Q: The target is a Rieske domain-containing protein from Cytophagales: MAWHKLFNSSAEAKAAIPLTKAKLFIIDGQRICLAQTAAGFFAVDDECPHLGESLSKGTTNYLNEVVCPWHNYRYNLNNGAECKYRTRSVKTYSIKEEAAGLYIEV

The starting binder is a nanobody: EVQLVESGGRLVRTGGSLRLSCAASGFTFSDFIMGWFRQAPGKEREVVAAIDEGGDITWHADFVKGRFTISRDNAKNTVYLQMNSLKPEDTAVYYCAAAKIDYRGSATEYWGQGTQVTVSS

Predicted structure:
Amino acid sequence: MAWHKLFNSSAEAKAAIPLTKAKLFIIDGQRICLAQTAAGFFAVDDECPHLGESLSKGTTNYLNEVVCPWHNYRYNLNNGAECKYRTRSVKTYSIKEEAAGLYIEV
Amino acid sequence: EVQLVESGGRLVRTGGSLRLSCAASGFTFSDFIMGWFRQAPGKEREVVAAIDEGGDITWHADFVKGRFTISRDNAKNTVYLQMNSLKPEDTAVYYCAAAKIDYRGSATEYWGQGTQVTVSS
Repeated sequence: MAWHKLFNSSAEAKAAIPLTKAKLFIIDGQRICLAQTAAGFFAVDDECPHLGESLSKGTTNYLNEVVCPWHNYRYNLNNGAECKYRTRSVKTYSIKEEAAGLYIEV
Repeated sequence: EVQLVESGGRLVRTGGSLRLSCAASGFTFSDFIMGWFRQAPGKEREVVAAIDEGGDITWHADFVKGRFTISRDNAKNTVYLQMNSLKPEDTAVYYCAAAKIDYRGSATEYWGQGTQVTVSS
């Protein structure tokens, strides 16, 4: 596992991924959804466990969840759990926000 | 007219307790996720806690976990924040917010005017 720099500053990250939004990153062949909530930046696998829809096309909410755009399945961004435990959890990835930039451990 | 009106903010001693209320009108309250935010002087506004439409799922920021509890009463169109074990660092203006995000990612968001909480040493 290794740290990868995604952005050179918090300002750059917020410009690229506005509040409530998410963006797809492909790092070492893994599809990762990077999302911004009111609590910060969070990363999960991009594939929605329900039907495989891209979570990075969805939105986030005040509950620190990413919302899949198809059937509104909601996943907790801290632990990956679906809100009603109907699917498997999504894998989460560590995010580190420093003066030098925003990093992800993959 | 949409209104979110916070109340209950006041001066309390360190270790004290306080309950904030936010009365909502002008929209279908049970369709909205409710949140409490705070802003201290010179700092960015930060999310404190949130609660889903039915009151079944809550989220609390780590800095208040175990001390603050969000709740809602959909019959009274009101969201609450129970604040225990208050610290001087909790001093801020507390804001009530309502959000509804549809399946296309569009957001409807309403904000209250805030209520001042001051925690003295």

Where do they meet?

A: Mainly around target Asn61 and the loop residues Tyr62 and Leu63. Binder Ile33, Phe37, Ala50, Ala97 and Ala99 surround that tyrosine, and binder Glu109 hydrogen-bonds to it. Numbering is sequential along each chain, not by an antibody scheme. All structures and binding effects here are predicted, not measured.

Q: Might the first step, Ile33Tyr in the binder's CDR1, be expected to give poorer binding?

A: Yes, far poorer binding is expected. Ile33 rests against target Asn61, Tyr62 and Leu63. With tyrosine, no reliable binding pose emerges, perhaps because the ring is too large for that space.

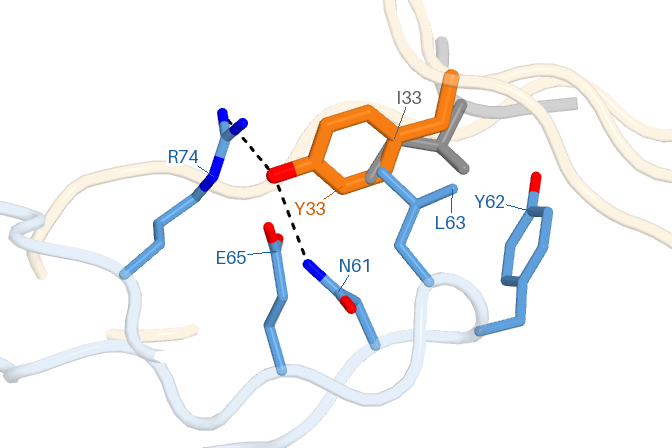
Ile33Tyr, with the old side chain gray, the new one orange, and target residues including Asn61, Tyr62 and Leu63 blue. Each close-up shows one of several predicted models, with close polar atoms joined by dashes; the discussion ignores those that don't recur across predictions.

Q: Any binding penalty from Trp59Phe in CDR2?

A: None; it's a large predicted bonus. Both rings contact target Ala39, Leu63 and Asn64, so the smaller may simply fit better. Elsewhere, binder Asp52 now meets target Leu63, while binder Glu53 loses its salt bridge to target Arg74. This variant becomes the parent sequence, the best so far and the basis for further changes.

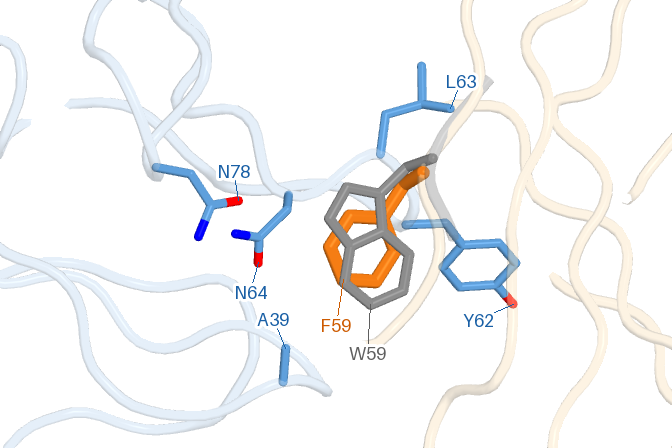
Trp59Phe beside target Ala39, Leu63 and Asn64.

Q: What's the likely effect of Thr58Trp, next door?

A: Likely a large loss in binding. Thr58 only grazes target Leu63, and the variant cannot be placed with confidence. The bulky ring may disturb how CDR2 sits.

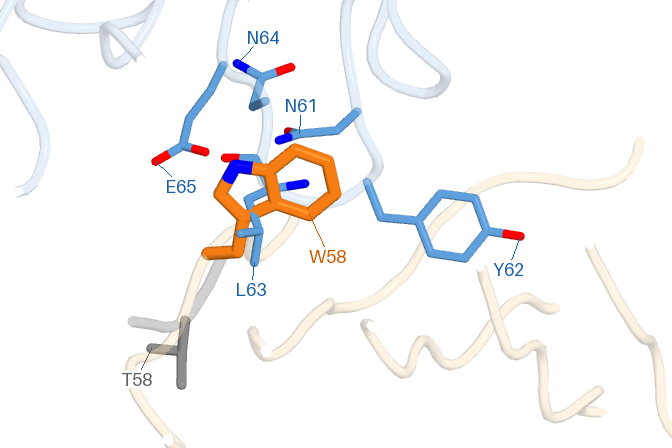
Thr58Trp laid onto the parent's pose, near target Tyr62, Leu63 and Asn64.

Q: Where does Ile33Phe with Gly35Trp, both in CDR1, stand relative to the parent sequence?

A: Far behind in predicted binding. In the parent, Ile33 lies against target Asn61, Tyr62 and Leu63, and Gly35 just brushes that tyrosine. The variant has no dependable pose. Crowding is plausible, but neither change can be singled out.

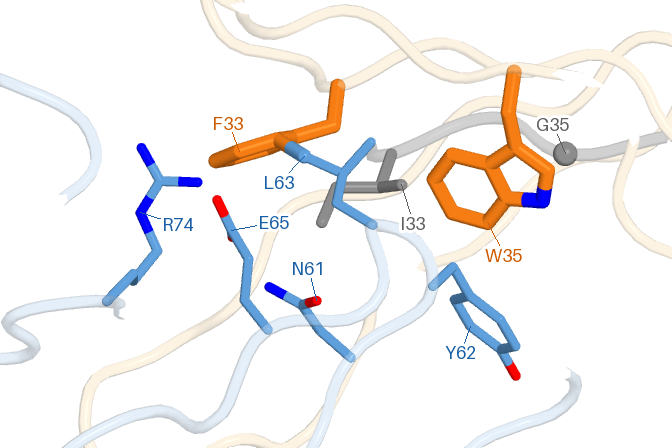
Ile33Phe and Gly35Trp with target Asn61, Tyr62 and Leu63.

Q: Could Gly35Tyr alone cost the binder some of its grip?

A: Yes, the modelled grip loosens sharply. Glycine's faint contact with target Tyr62 gives way to an uncertain pose. Having no side chain here may be what leaves room for the target's ring.

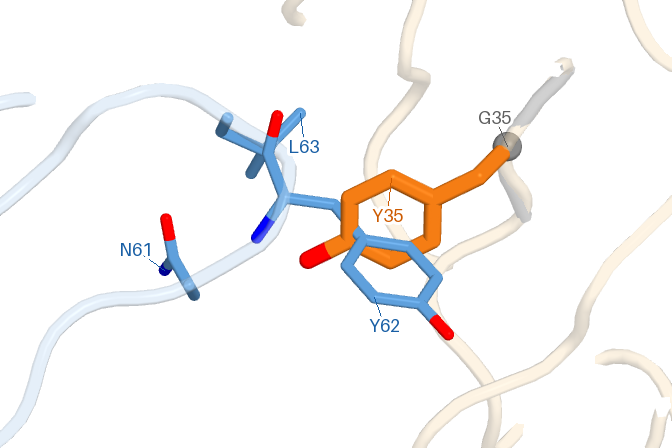
Gly35Tyr laid onto the parent's pose, near target Asn61, Tyr62 and Leu63.

Q: Suppose someone swaps in Ile57Gln and Phe59Ile in CDR2. Is that an upgrade?

A: No, a large predicted downgrade. Either residue at 57 only skims target Leu63, Glu65, Arg74 and Cys83. Ile59 keeps target Leu63 but loses Ala39 and Asn64. Binder Val47 also leaves target Ala39, and binder Ala50 leaves Leu63, though the salt bridge from binder Glu53 returns. The thinner packing suggests position 59, but the changes aren't separated.

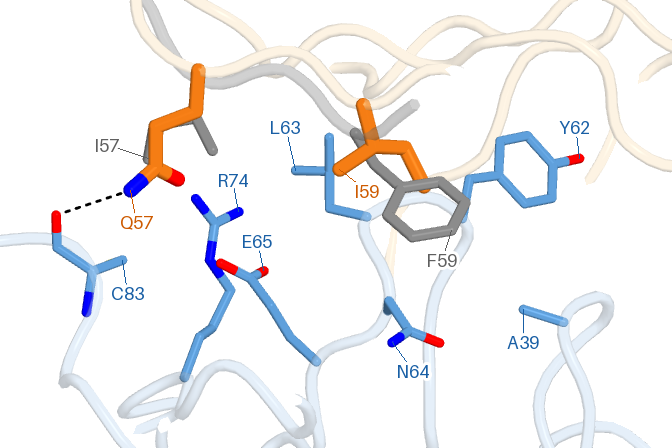
Ile57Gln and Phe59Ile with target Ala39, Leu63, Asn64, Arg74 and Cys83.

Q: Might Gly35Leu with Ile51Trp, in CDR1 and CDR2, bind more poorly?

A: Yes, much poorer binding is expected. Gly35 lightly touches target Tyr62, as Ile51 does target Leu63, and the variant has no trustworthy pose. Both changes add bulk, and either could be responsible.

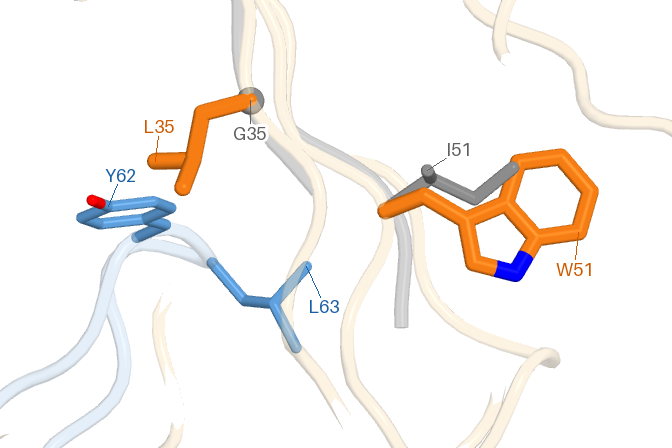
Gly35Leu and Ile51Trp laid onto the parent's pose, beside target Tyr62 and Leu63.

Q: Any binding penalty from Phe59Pro?

A: Yes, a heavy predicted penalty. The ring covering target Ala39, Leu63 and Asn64 is gone, and no clear pose remains. Proline restricts the backbone and lacks an amide hydrogen, so it may distort this stretch of the binder.

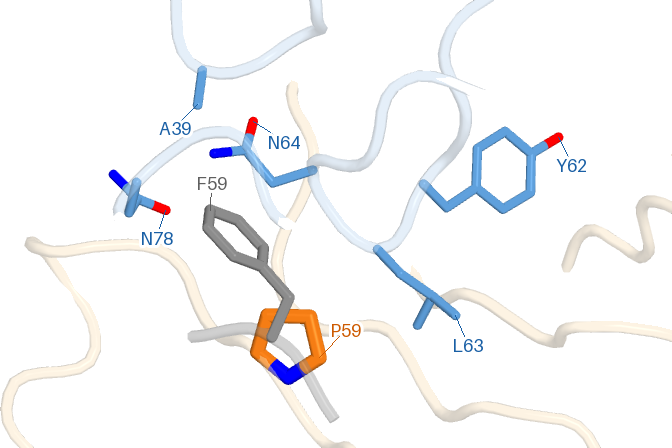
Phe59Pro beside target Ala39, Leu63 and Asn64.

Q: What's the likely effect of Phe59Ser?

A: Likely a loss in binding. Serine reaches target Leu63 but not Ala39 or Asn64, and binder Asp52 also comes off Leu63. It may be too small to cover this largely nonpolar patch.

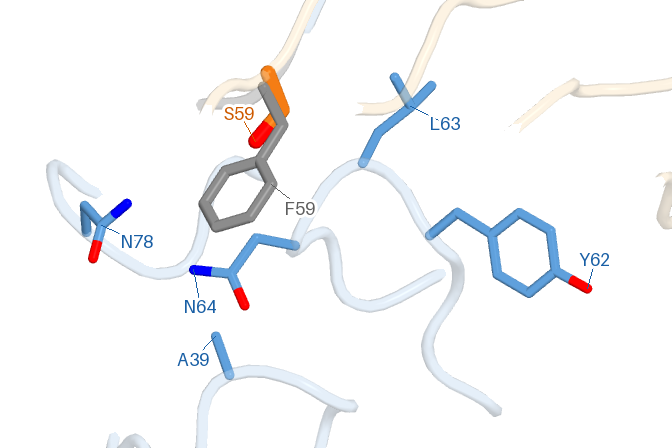
Phe59Ser beside target Ala39, Leu63 and Asn64.

Q: Where does Ala99Asn, in CDR3, stand relative to the parent sequence?

A: About level in predicted binding. Asparagine keeps alanine's contact with target Tyr62 and adds a hydrogen bond to its backbone. Binder Glu53 regains target Arg74 and binder Ile101 meets target Val67, while binder Asp52 loses target Leu63. The gains may only offset that loss and the cost of burying a polar group. The change isn't kept.

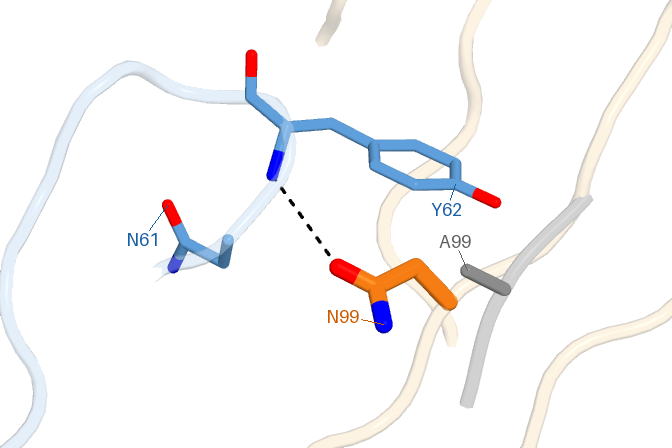
Ala99Asn with target Asn61 and Tyr62.

Q: Could Ala99Gln cost the binder some grip?

A: No, the modelled grip tightens. Glutamine also contacts target Tyr62 and hydrogen-bonds to its backbone, and binder Glu53 again pairs with target Arg74. Unlike alanine or asparagine, it reaches target Asn61 too, so its extra length may give the better fit. Gln99 joins the parent sequence.

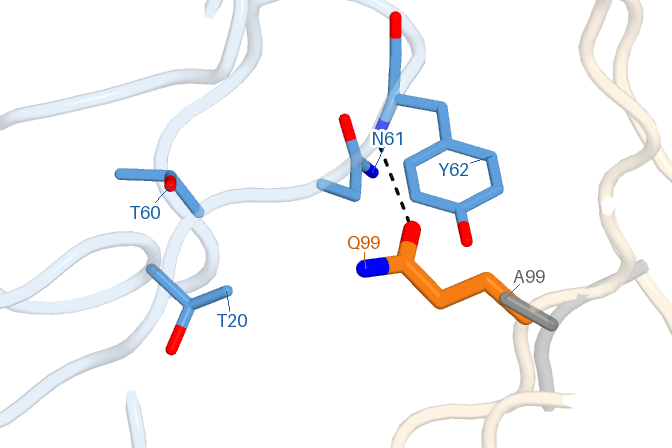
Ala99Gln with target Thr20, Thr60, Asn61 and Tyr62.

Q: Suppose someone swaps in Phe32Tyr in CDR1 and Glu53Trp in CDR2. An upgrade?

A: Yes, a predicted upgrade. Neither residue at 32 contacts the target steadily. Trp53 trades the salt bridge for packing against target Arg74, whose flat, charged end can suit an aromatic ring. Binder Gly105 also gains a backbone hydrogen bond to target Lys21. Credit can't be divided between the changes, and both are carried forward.

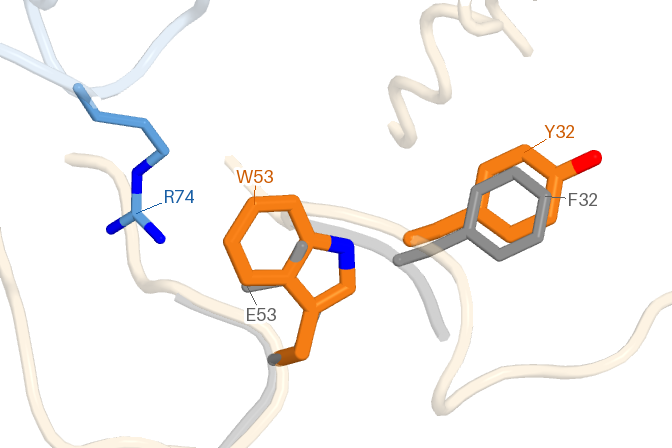
Phe32Tyr and Glu53Trp with target Arg74.

Q: Might Gly35Phe bind more poorly than this new parent?

A: Yes, far poorer binding is expected. Glycine's light touch on target Tyr62 is again replaced by an unreliable pose. Phenylalanine fares like tyrosine here, which points to bulk rather than the hydroxyl.

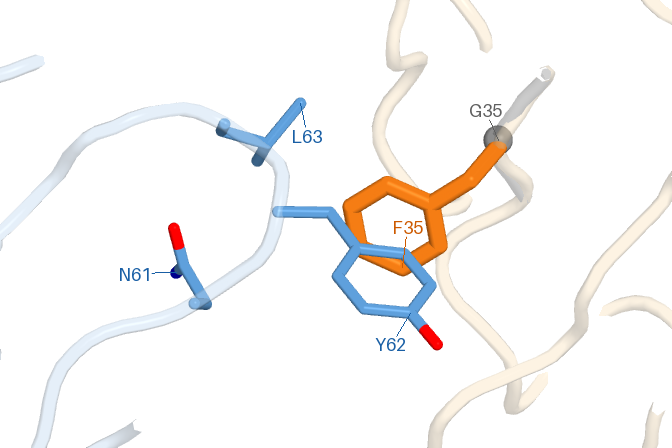
Gly35Phe laid onto the parent's pose, near target Asn61, Tyr62 and Leu63.

Q: Any binding penalty from Phe59Asn?

A: None predicted, and no real bonus either. Asparagine keeps target Leu63 and gives up Ala39 and Asn64. Serine gives up the same contacts in an earlier parent and does worse, so those contacts alone don't explain the outcomes. Phe59 stays.

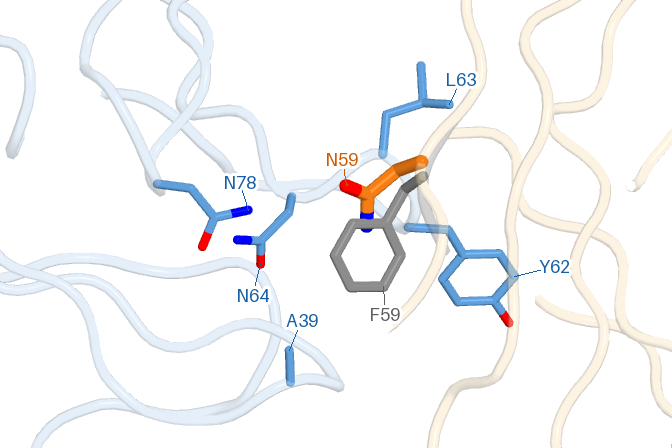
Phe59Asn beside target Ala39, Leu63 and Asn64.

Q: What's the likely effect of Ile33Phe together with Phe59Asn?

A: Likely a large loss in binding. Phe33 retains target Asn61 and Leu63 but loses Tyr62, while Asn59 again meets only Leu63. Binder Glu109 loses its hydrogen bond to target Tyr62, and binder Glu44 its salt bridge to target Lys14. Binder Asp52 leaves target Leu63 for a salt bridge with Arg74. Since Phe59Asn alone is about neutral, Ile33Phe is the probable cause, perhaps by pushing the target's tyrosine out of place.

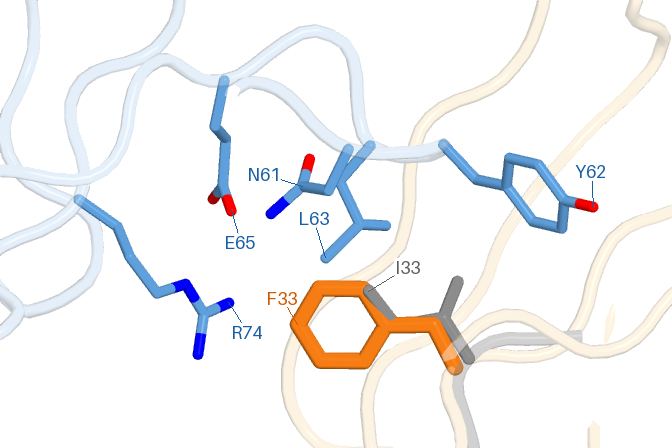
Ile33Phe with target Asn61, Tyr62 and Leu63.

Q: Where does Phe59Met stand relative to the parent sequence?

A: Roughly level in computed binding. Flexible, nonpolar methionine holds target Leu63 without reaching Ala39 or Asn64. As with asparagine, this parent seems to manage without the ring, but the change isn't adopted.

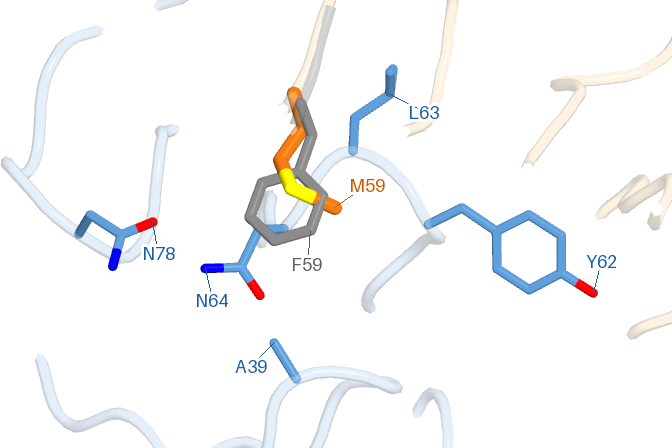
Phe59Met beside target Ala39, Leu63 and Asn64.

Q: Could Gln99Met cost the binder some grip?

A: Yes, the modelled grip loosens. Methionine still lies against target Asn61 and Tyr62 but loses the hydrogen bond to the tyrosine's backbone. The side chains are similar in length, so glutamine's amide appears to matter, and Gln99 stays.

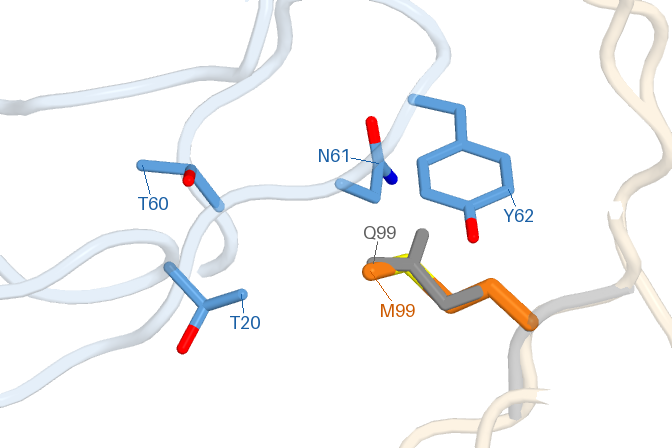
Gln99Met with target Thr20, Thr60, Asn61 and Tyr62.

Q: Which design ranks highest overall?

A: The one carrying Phe32Tyr, Glu53Trp, Trp59Phe and Ala99Gln: EVQLVESGGRLVRTGGSLRLSCAASGFTFSDYIMGWFRQAPGKEREVVAAIDWGGDITFHADFVKGRFTISRDNAKNTVYLQMNSLKPEDTAVYYCAAQKIDYRGSATEYWGQGTQVTVSS

It is predicted to bind far better than the start, with a confidently modelled interface.

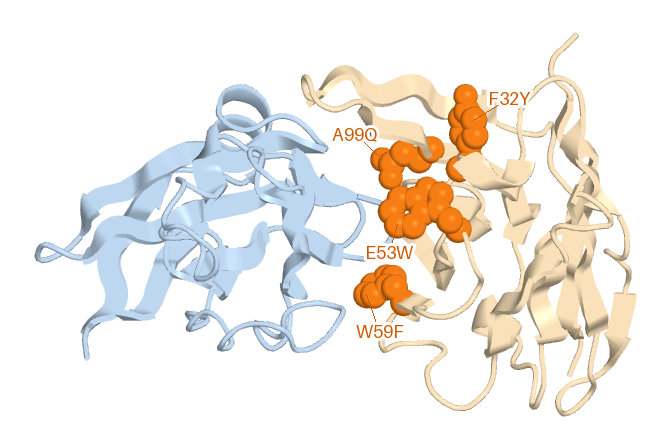
The whole final complex, with the target pale blue, the binder pale orange and the side chains that differ from the start as orange spheres.

Q: What does this target want from a binder?

A: The predictions favor a close fit around target Asn61, Tyr62 and Leu63, supplied by binder Ile33, Phe37, Ala50, Ala97, Gln99, Ile101 and Glu109. At binder position 99 they favor glutamine, which both reaches target Asn61 and hydrogen-bonds to the Tyr62 backbone. At 59 they prefer phenylalanine to tryptophan, with asparagine and methionine about as good in the final parent sequence. They also favor binder Trp53 against target Arg74, though the evidence covers it only alongside binder Tyr32.

They argue against proline or serine at binder position 59, the Ile57Gln and Phe59Ile pair, and tryptophan at 58. Most consistently, they favor keeping Ile33 and Gly35, where aromatic replacements seem to take up the room that target Tyr62 needs.